Student: The target is a virulence factor domain-containing protein from Deinococcus, with this sequence: MSRNVLIRFVRPPPVKISVSKAVTRTRQWDGEKMAAFLQEGLEIWAADKYPEFEMRVATSRQAEIRFENWKPEKKDAEELRAEIGEQIGLVMEGIEPEDYLSE

The starting antibody Fv, numbered sequentially along each chain, is: VH: QVQLVQSGAEVKKPGSSVKVSCKASGYDFDDESMSWVRQAPGQGLEYLGIILFKTDTKNYNEKFKGRVTITADKSTSTAYMELSSLRSEDTAVYYCARRVLDEMIILSSFEVWGQGTMVTVSS VL: DVVMTQSPLSLPVTLGQPASISCRSSQSRRGSPFVLFFYWFQQRPGQSPRRLIYKVSNRASGVPDRFSGSGSGTDFTLKISRVEAEDVGVYYCMQQLVGQRTFGQGTKLEIK

Modelled complex:
Amino acid sequence: MSRNVLIRFVRPPPVKISVSKAVTRTRQWDGEKMAAFLQEGLEIWAADKYPEFEMRVATSRQAEIRFENWKPEKKDAEELRAEIGEQIGLVMEGIEPEDYLSE
Amino acid sequence: QVQLVQSGAEVKKPGSSVKVSCKASGYDFDDESMSWVRQAPGQGLEYLGIILFKTDTKNYNEKFKGRVTITADKSTSTAYMELSSLRSEDTAVYYCARRVLDEMIILSSFEVWGQGTMVTVSS
Amino acid sequence: DVVMTQSPLSLPVTLGQPASISCRSSQSRRGSPFVLFFYWFQQRPGQSPRRLIYKVSNRASGVPDRFSGSGSGTDFTLKISRVEAEDVGVYYCMQQLVGQRTFGQGTKLEIK
Repeated sequence: MSRNVLIRFVRPPPVKISVSKAVTRTRQWDGEKMAAFLQEGLEIWAADKYPEFEMRVATSRQAEIRFENWKPEKKDAEELRAEIGEQIGLVMEGIEPEDYLSE
Repeated sequence: QVQLVQSGAEVKKPGSSVKVSCKASGYDFDDESMSWVRQAPGQGLEYLGIILFKTDTKNYNEKFKGRVTITADKSTSTAYMELSSLRSEDTAVYYCARRVLDEMIILSSFEVWGQGTMVTVSS
Repeated sequence: DVVMTQSPLSLPVTLGQPASISCRSSQSRRGSPFVLFFYWFQQRPGQSPRRLIYKVSNRASGVPDRFSGSGSGTDFTLKISRVEAEDVGVYYCMQQLVGQRTFGQGTKLEIK
């Protein structure tokens, strides 16, 4: 029986690129590609410590971590959210920006 | 452009601690990180850990868990690595390294290394 | 834990000849291009390491095009098409995954 962990993350702000001294372009992050990257990184992290977890990641306008198929106690949920938040940062540190920015 | 400058060489006795600093200058982004790597004389590179500046998130090589502490002072753009309970085999050059995005070359990422700090542990 | 195994550990090469260094990761990943980052570093005598290759095959800024990286899965290769005197040093592969970084043992390239 898997415990579903649903993660909504907010895309980083668009990146501005100077084409010349007078001209800039704005590039957006590919949210679906980033969500897939983050999901896979979190699944790798969870495989040893939380093998019962099934991580699902999508972009959203608001960040959220939601638990399905079980209801952790309030203290345990707070600790788990903090731990997952740290892992999100570690996974995203590995990103190569050029692979995830639009034209 | 971006430089990492480390504190000077140290000579320590077994059982003591050492704290190496690494100051970033040039350009600094909120999403940056700092890694620590060491190299014993005549030997290869060994990862110690990383700190993410924005969230103060830390991750350590399990080999050093309990002995290494990595911290940062965001106001001075300085990271610190402290290694406790020193042994002779901790004699090494300690490097800091980070990935930065140059605002003039946003599409590329590169890794910058400090000059290294020699830590000698001897009786 | 992940182990990165380089071969050979010592590589004497004649100037102008090609060189090839292999690196094998002990850790298999289910076909994902998104989470595994693989790098090559060069350390010249008396210097800090520098990054040569990132994301398996991309040359870092300022790296000559005689250096190339390739590989997939658990097996990766650094090639130098024509070795020059300035290429002397130790070469390390490195795998990065979720904040953890693991280096190979290093390959010492020497001119014979």

Tutor: Every structure here, and every gain, loss or lack of change in binding, is computed rather than measured.

Student: What happens with light-chain L97Q and G99W?

Tutor: The pair is predicted to impair binding severely, so the starting design remains the parent sequence. Light-chain Leu97 originally rests against target Ile44, while Gly99 just grazes target Leu90. The variant cannot be placed reliably, so its contacts are unknown. Losing a nonpolar contact or adding a bulky ring could each be responsible.

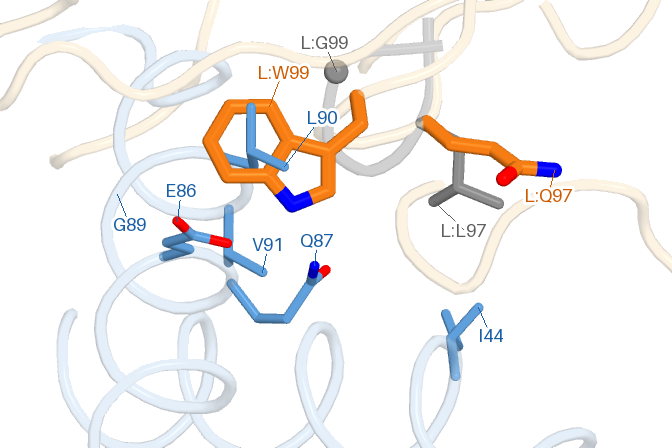
Light-chain L97Q and G99W are overlaid on the parent pose near target Ile44, Leu90 and Val91, with old side chains gray, new ones orange and target residues blue. Only one of the repeated predictions is pictured each time, with dashes for its possible hydrogen bonds; the description keeps to bonds found in a majority of the models.

Student: How about heavy-chain M104G?

Tutor: This is predicted to improve binding, and the variant becomes the parent sequence. Met104, in CDR-H3, has no consistent target contact, and glycine only brushes target Ile17. Heavy-chain Arg99 even loses its salt bridge to target Glu96, so the contacts do not explain the gain.

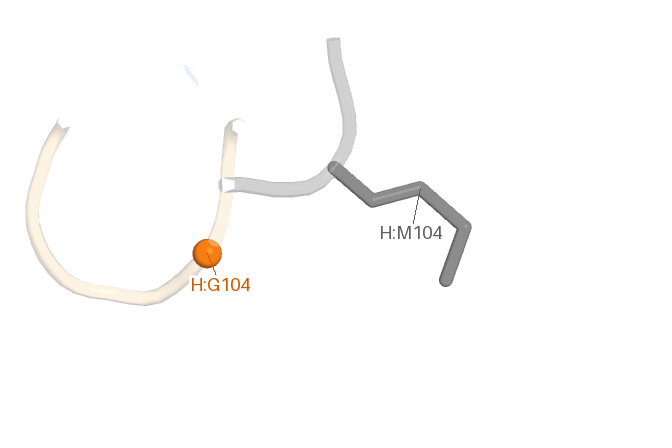
Heavy-chain M104G is shown with the old binder overlaid on the new pose and no target residue close enough to draw.

Student: What do light-chain S32R and P33D do?

Tutor: Together they are predicted to improve binding, and both are kept. In CDR-L1, Ser32 hardly reaches target Glu40, whereas arginine forms a salt bridge with it and lies against target Glu43 and Ile44. Light-chain Asp33, like the proline, makes only glancing contact. A long, positive side chain plausibly suits this acidic helix, though the two changes are not separated here.

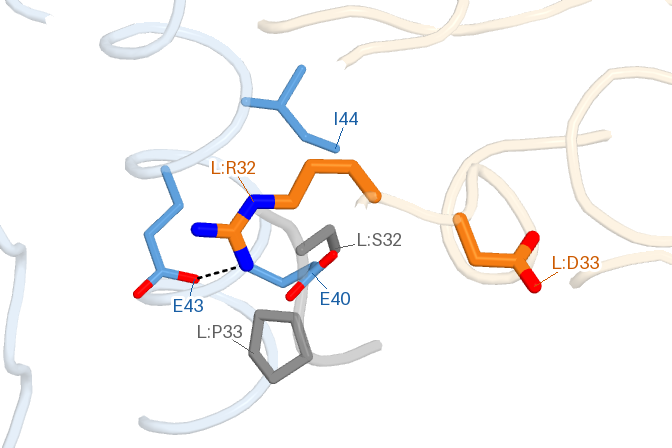
Light-chain S32R and P33D appear beside target Glu40, Glu43 and Ile44, with the old binder overlaid on the new pose.

Student: And heavy-chain E103K with light-chain V98Q and G99V?

Tutor: That combination is predicted to impair binding and is dropped. Heavy-chain Glu103 sits against target Lys16, which the like-charged lysine scarcely reaches. Light-chain Gln98 adds a hydrogen bond to the backbone of target Gly41 but loses valine's contact with target Trp45. Light-chain Val99 presses on target Leu90 and Glu93, while heavy-chain Ser33 loses its packing against that glutamate. Any of these changes could contribute.

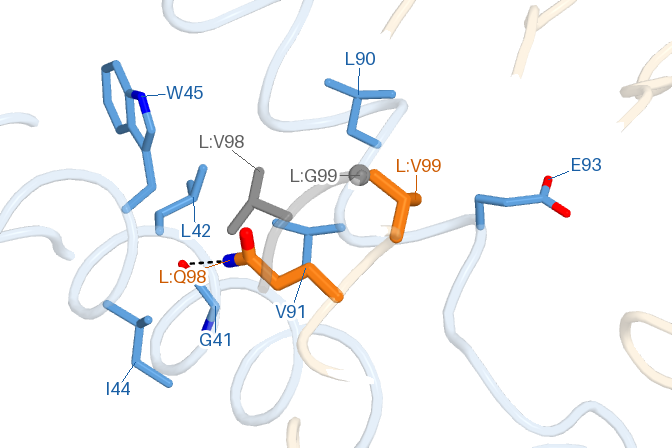
Light-chain V98Q and G99V are shown among target Gly41, Trp45, Leu90, Val91 and Glu93.

Student: What does light-chain G99M do on its own?

Tutor: It is predicted to impair binding, so glycine stays. Methionine reaches target Leu90 and Glu93, and heavy-chain Ser33 again loses its packing on Glu93. Every variant with a larger residue here fares worse, suggesting that glycine leaves room for neighbors to engage the glutamate.

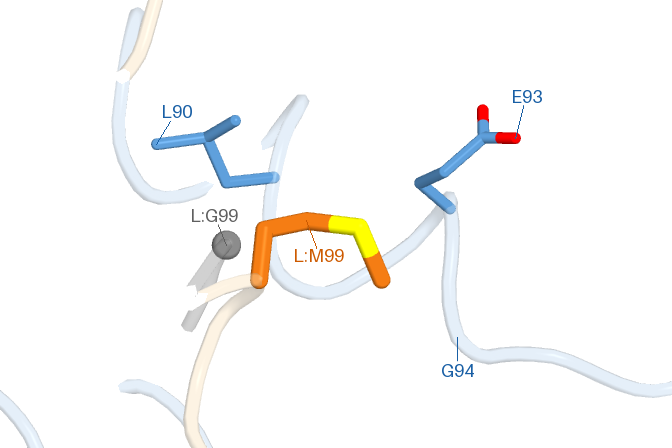
Light-chain G99M is shown beside target Leu90, Glu93 and Gly94.

Student: What about heavy-chain I106P?

Tutor: Predicted binding is essentially unchanged, and the parent sequence stands. Isoleucine contacts target Val15 and Pro97, while proline meets target Glu98. The backbone of heavy-chain Leu107 gains a hydrogen bond to that glutamate, but CDR-H3 loses contacts with target Trp29 and Lys16. It looks like an even trade.

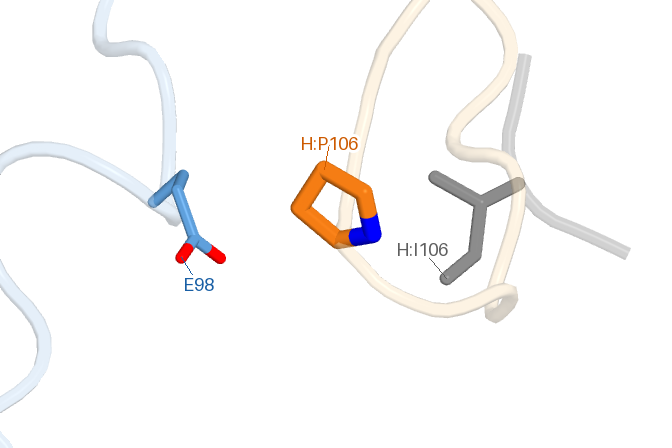
Heavy-chain I106P appears near target Glu98, with the old binder overlaid on the new pose.

Student: How does heavy-chain I50Y fare?

Tutor: Tyrosine is predicted to impair binding greatly and is not kept. Ile50, in CDR-H2, lies against target Glu93. Tyrosine instead hydrogen-bonds to the backbone of target Gly89 and Leu90. Meanwhile, heavy-chain Ser33 and Leu52 lose packing against target Glu93, and Leu52 also leaves target Leu90. The ring seems to make its contacts at its neighbors' expense.

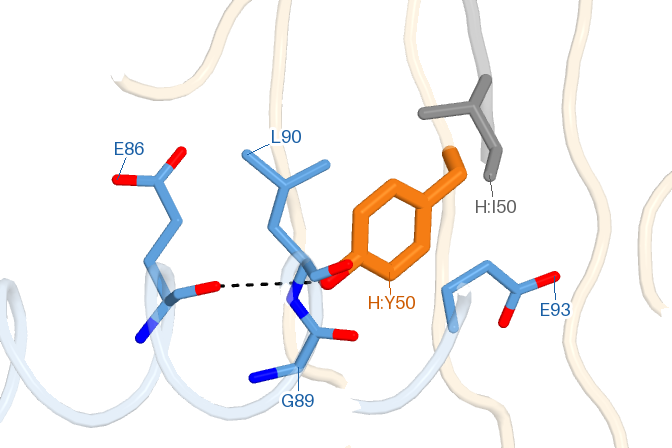
Heavy-chain I50Y is shown with target Glu86, Gly89, Leu90 and Glu93.

Student: What comes of heavy-chain E103F and S109R with light-chain Y54E?

Tutor: They are predicted to impair binding sharply, and none is retained. The pose shifts, heavy-chain Phe103 lacks the old contact with target Lys16, and heavy-chain Arg109 exchanges serine's hydrogen bond to target Glu93 for contact with target Pro97. In the light-chain framework, Glu54 gives up tyrosine's hydrogen bond to target Asp99 and puts negative charge beside target Glu96. Repulsion is a plausible contributor, but its share is unknown.

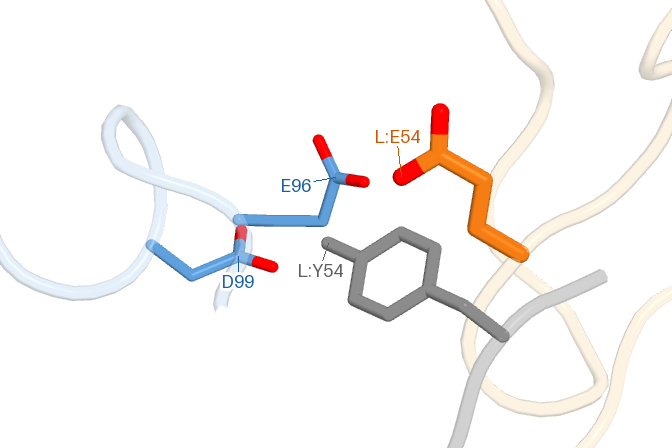
Light-chain Y54E is shown next to target Glu96 and Asp99.

Student: And light-chain R32L?

Tutor: This change is predicted to impair binding, so arginine stays. Leucine still touches target Ile44 but loses the salt bridge to target Glu40 and the contact with Glu43. That supports the idea that arginine's charge and reach matter beyond nonpolar contact.

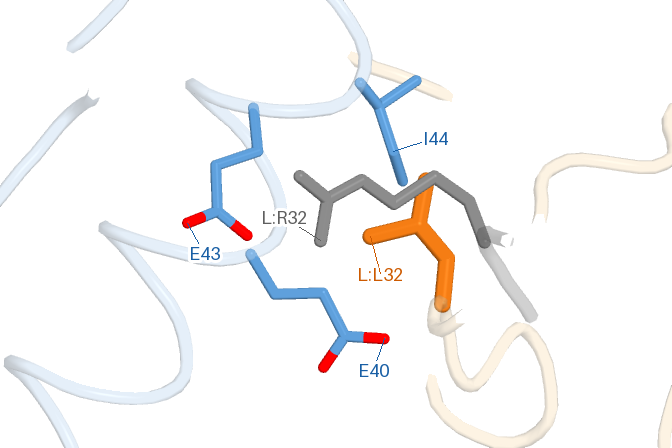
Light-chain R32L is shown with target Glu40, Glu43 and Ile44.

Student: What happens with heavy-chain R99L?

Tutor: Leucine here is predicted to impair binding severely, leaving the parent sequence as it is. Arg99 lies along target Glu93 and hydrogen-bonds to the backbone of target Met92 and Glu93. Leucine's side chain cannot donate hydrogen bonds and only skims target Ile95, Glu96 and Pro97. This position appears to need a long donor that can reach backbone carbonyls.

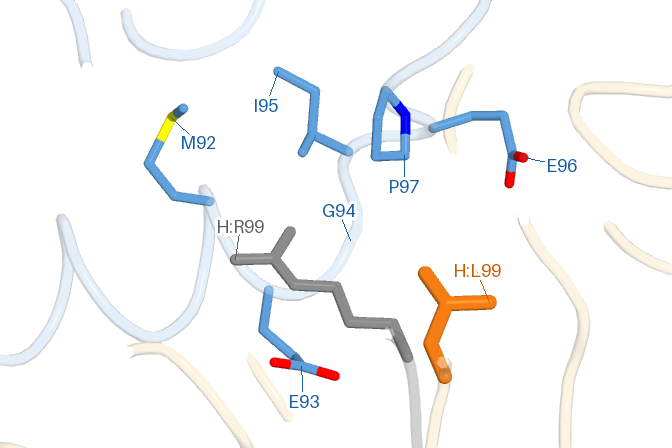
Heavy-chain R99L is shown along the target stretch from Met92 to Pro97.

Student: How about heavy-chain I50F?

Tutor: It is predicted to impair binding greatly, and isoleucine remains. Phenylalanine contacts target Gly89 and Leu90 as well as Glu93, but heavy-chain Leu52 loses target Leu90 and Glu93, and heavy-chain Thr57 also loses Leu90. Both aromatic replacements disturb their neighbors, which points to ring bulk as the likely problem, with or without a hydroxyl.

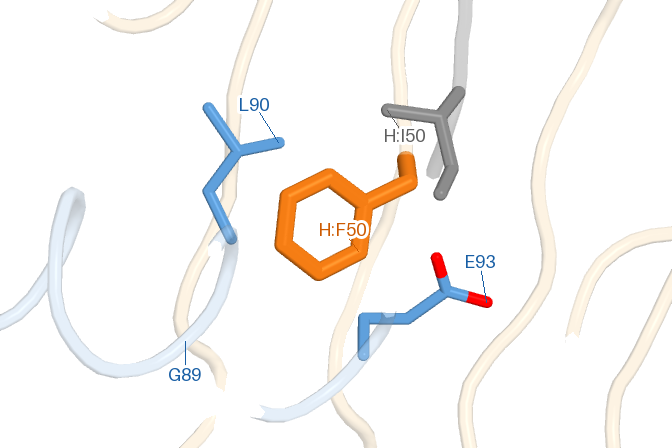
Heavy-chain I50F is shown beside target Gly89, Leu90 and Glu93.

Student: What does light-chain F37Y do?

Tutor: It is predicted to leave binding about the same and is not adopted. Either ring touches the target's own Phe37. Tyrosine gives up target Ile44, reaches target Gly94, Ile95 and Glu96, and hydrogen-bonds to the Glu96 backbone. An added hydrogen bond need not pay off, since polar groups must shed water to form it.

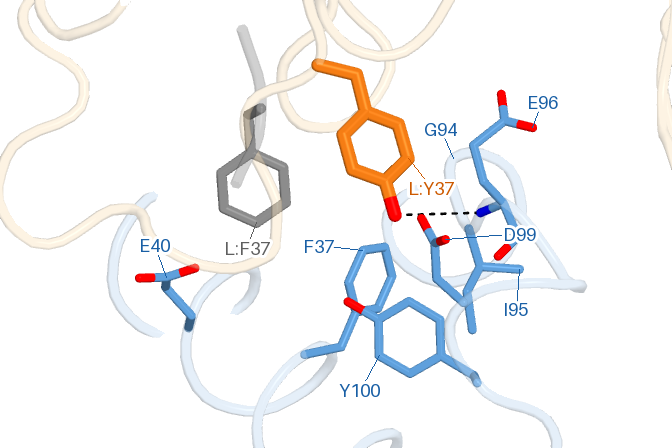
Light-chain F37Y is shown among target Phe37, Gly94, Ile95 and Glu96.

Student: And heavy-chain D102P with light-chain G31L and F37M?

Tutor: This variant is predicted to improve binding and becomes the parent sequence. Light-chain Leu31 settles against target Ile44, where glycine has no lasting contact. Light-chain Met37 keeps target Phe37 and trades Ile44 for Gly94. Heavy-chain Pro102 loses aspartate's faint touch on target Val15. The pose shifts, and heavy-chain Ser109 now hydrogen-bonds to target Glu96. New nonpolar packing or a stiffer CDR-H3 might help, but no single change can be credited.

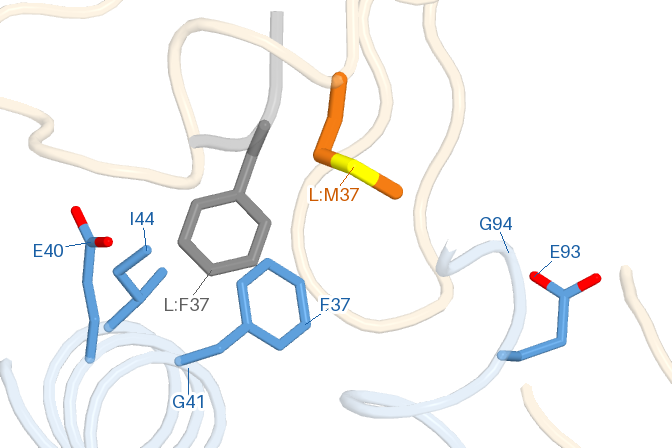
Light-chain F37M is shown with target Phe37, Ile44 and Gly94.

Student: What about heavy-chain V100P with light-chain F34G?

Tutor: The two are predicted to impair binding and are set aside. Light-chain Phe34 nestles among target Phe37, Glu40, Gly41, Ile44 and Val91, with its backbone hydrogen-bonded to Glu40. Glycine keeps almost none of this. Heavy-chain Pro100 gains a contact with target Glu96 that valine lacks. The missing ring is the likelier cause, though proline may contribute.

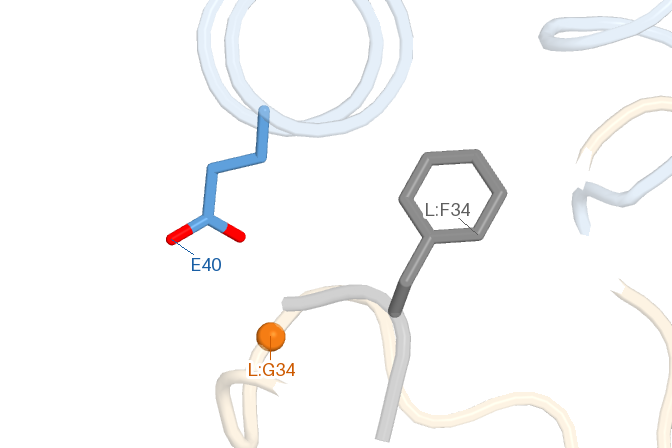
Light-chain F34G appears near target Glu40, with the old binder overlaid on the new pose.

Student: How do light-chain F34G and V98T fare together?

Tutor: They are predicted to impair binding severely, so neither is kept. Gly34 has no stable target contact, and neighboring light-chain Asp33 loses its hold on target Phe37 and Glu40. Thr98 retains valine's contacts with target Gly41, Ile44 and Val91, but brings a hydroxyl to a nonpolar patch. Both variants lacking Phe34 do worse, suggesting that it anchors the loop, although neither isolates it.

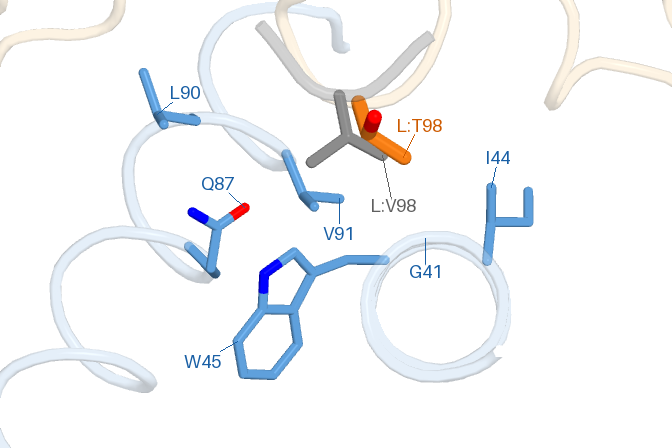
Light-chain V98T is shown among target Gly41, Ile44, Trp45 and Val91.

Student: What happens with heavy-chain S109D?

Tutor: Aspartate is predicted to impair binding greatly, so serine stays. Ser109 hydrogen-bonds to target Glu96 through both backbone and side chain, whereas aspartate makes no sustained target contact. Replacing a hydroxyl donor with a carboxylate probably repels the glutamate.

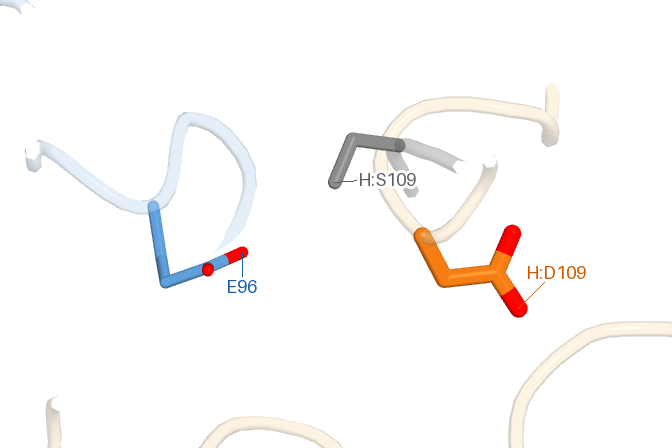
Heavy-chain S109D is shown beside target Glu96.

Student: Which design comes out best overall?

Tutor: It carries heavy-chain D102P and M104G with light-chain G31L, S32R, P33D and F37M. Together these are predicted to improve binding greatly over the start, with a confidently modelled interface. Its sequence is: VH: QVQLVQSGAEVKKPGSSVKVSCKASGYDFDDESMSWVRQAPGQGLEYLGIILFKTDTKNYNEKFKGRVTITADKSTSTAYMELSSLRSEDTAVYYCARRVLPEGIILSSFEVWGQGTMVTVSS VL: DVVMTQSPLSLPVTLGQPASISCRSSQSRRLRDFVLMFYWFQQRPGQSPRRLIYKVSNRASGVPDRFSGSGSGTDFTLKISRVEAEDVGVYYCMQQLVGQRTFGQGTKLEIK

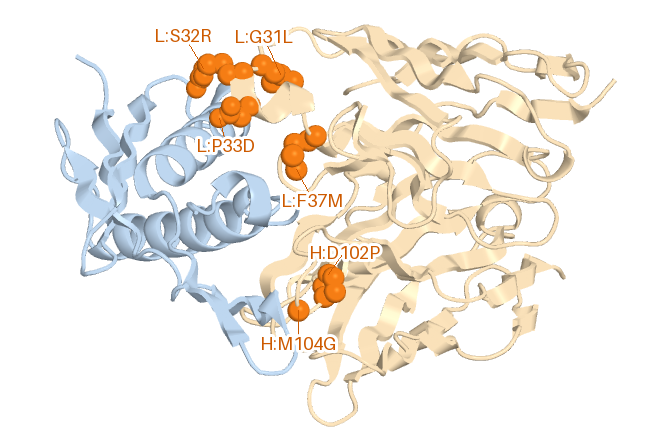
The whole final complex is shown with the target pale blue, the binder pale orange and side chains that differ from the start as orange spheres.

Student: So what does this target want from a binder?

Tutor: The predictions favor positive charges and hydrogen-bond donors facing its acidic surface. In the final model, light-chain Arg32 pairs with target Glu43 and touches Glu40, light-chain Arg101 pairs with target Glu93, and light-chain Lys55 with target Asp99, though the latter two positions are never varied. Heavy-chain Arg99 bonds to the target backbone, and heavy-chain Ser109 to target Glu96.

They also favor nonpolar cover over target Phe37, Gly41, Ile44 and Val91, supplied by light-chain Phe34 with Leu31, Met37 and Val98. Near target Leu90 and Glu93, they prefer the compact fit of heavy-chain Ile50 and light-chain Gly99. They disfavor extra bulk at those two positions, new negative charge near target Glu96, and stripping the ring from light-chain Phe34. A new contact seems to be worth little when it displaces those its neighbors already make.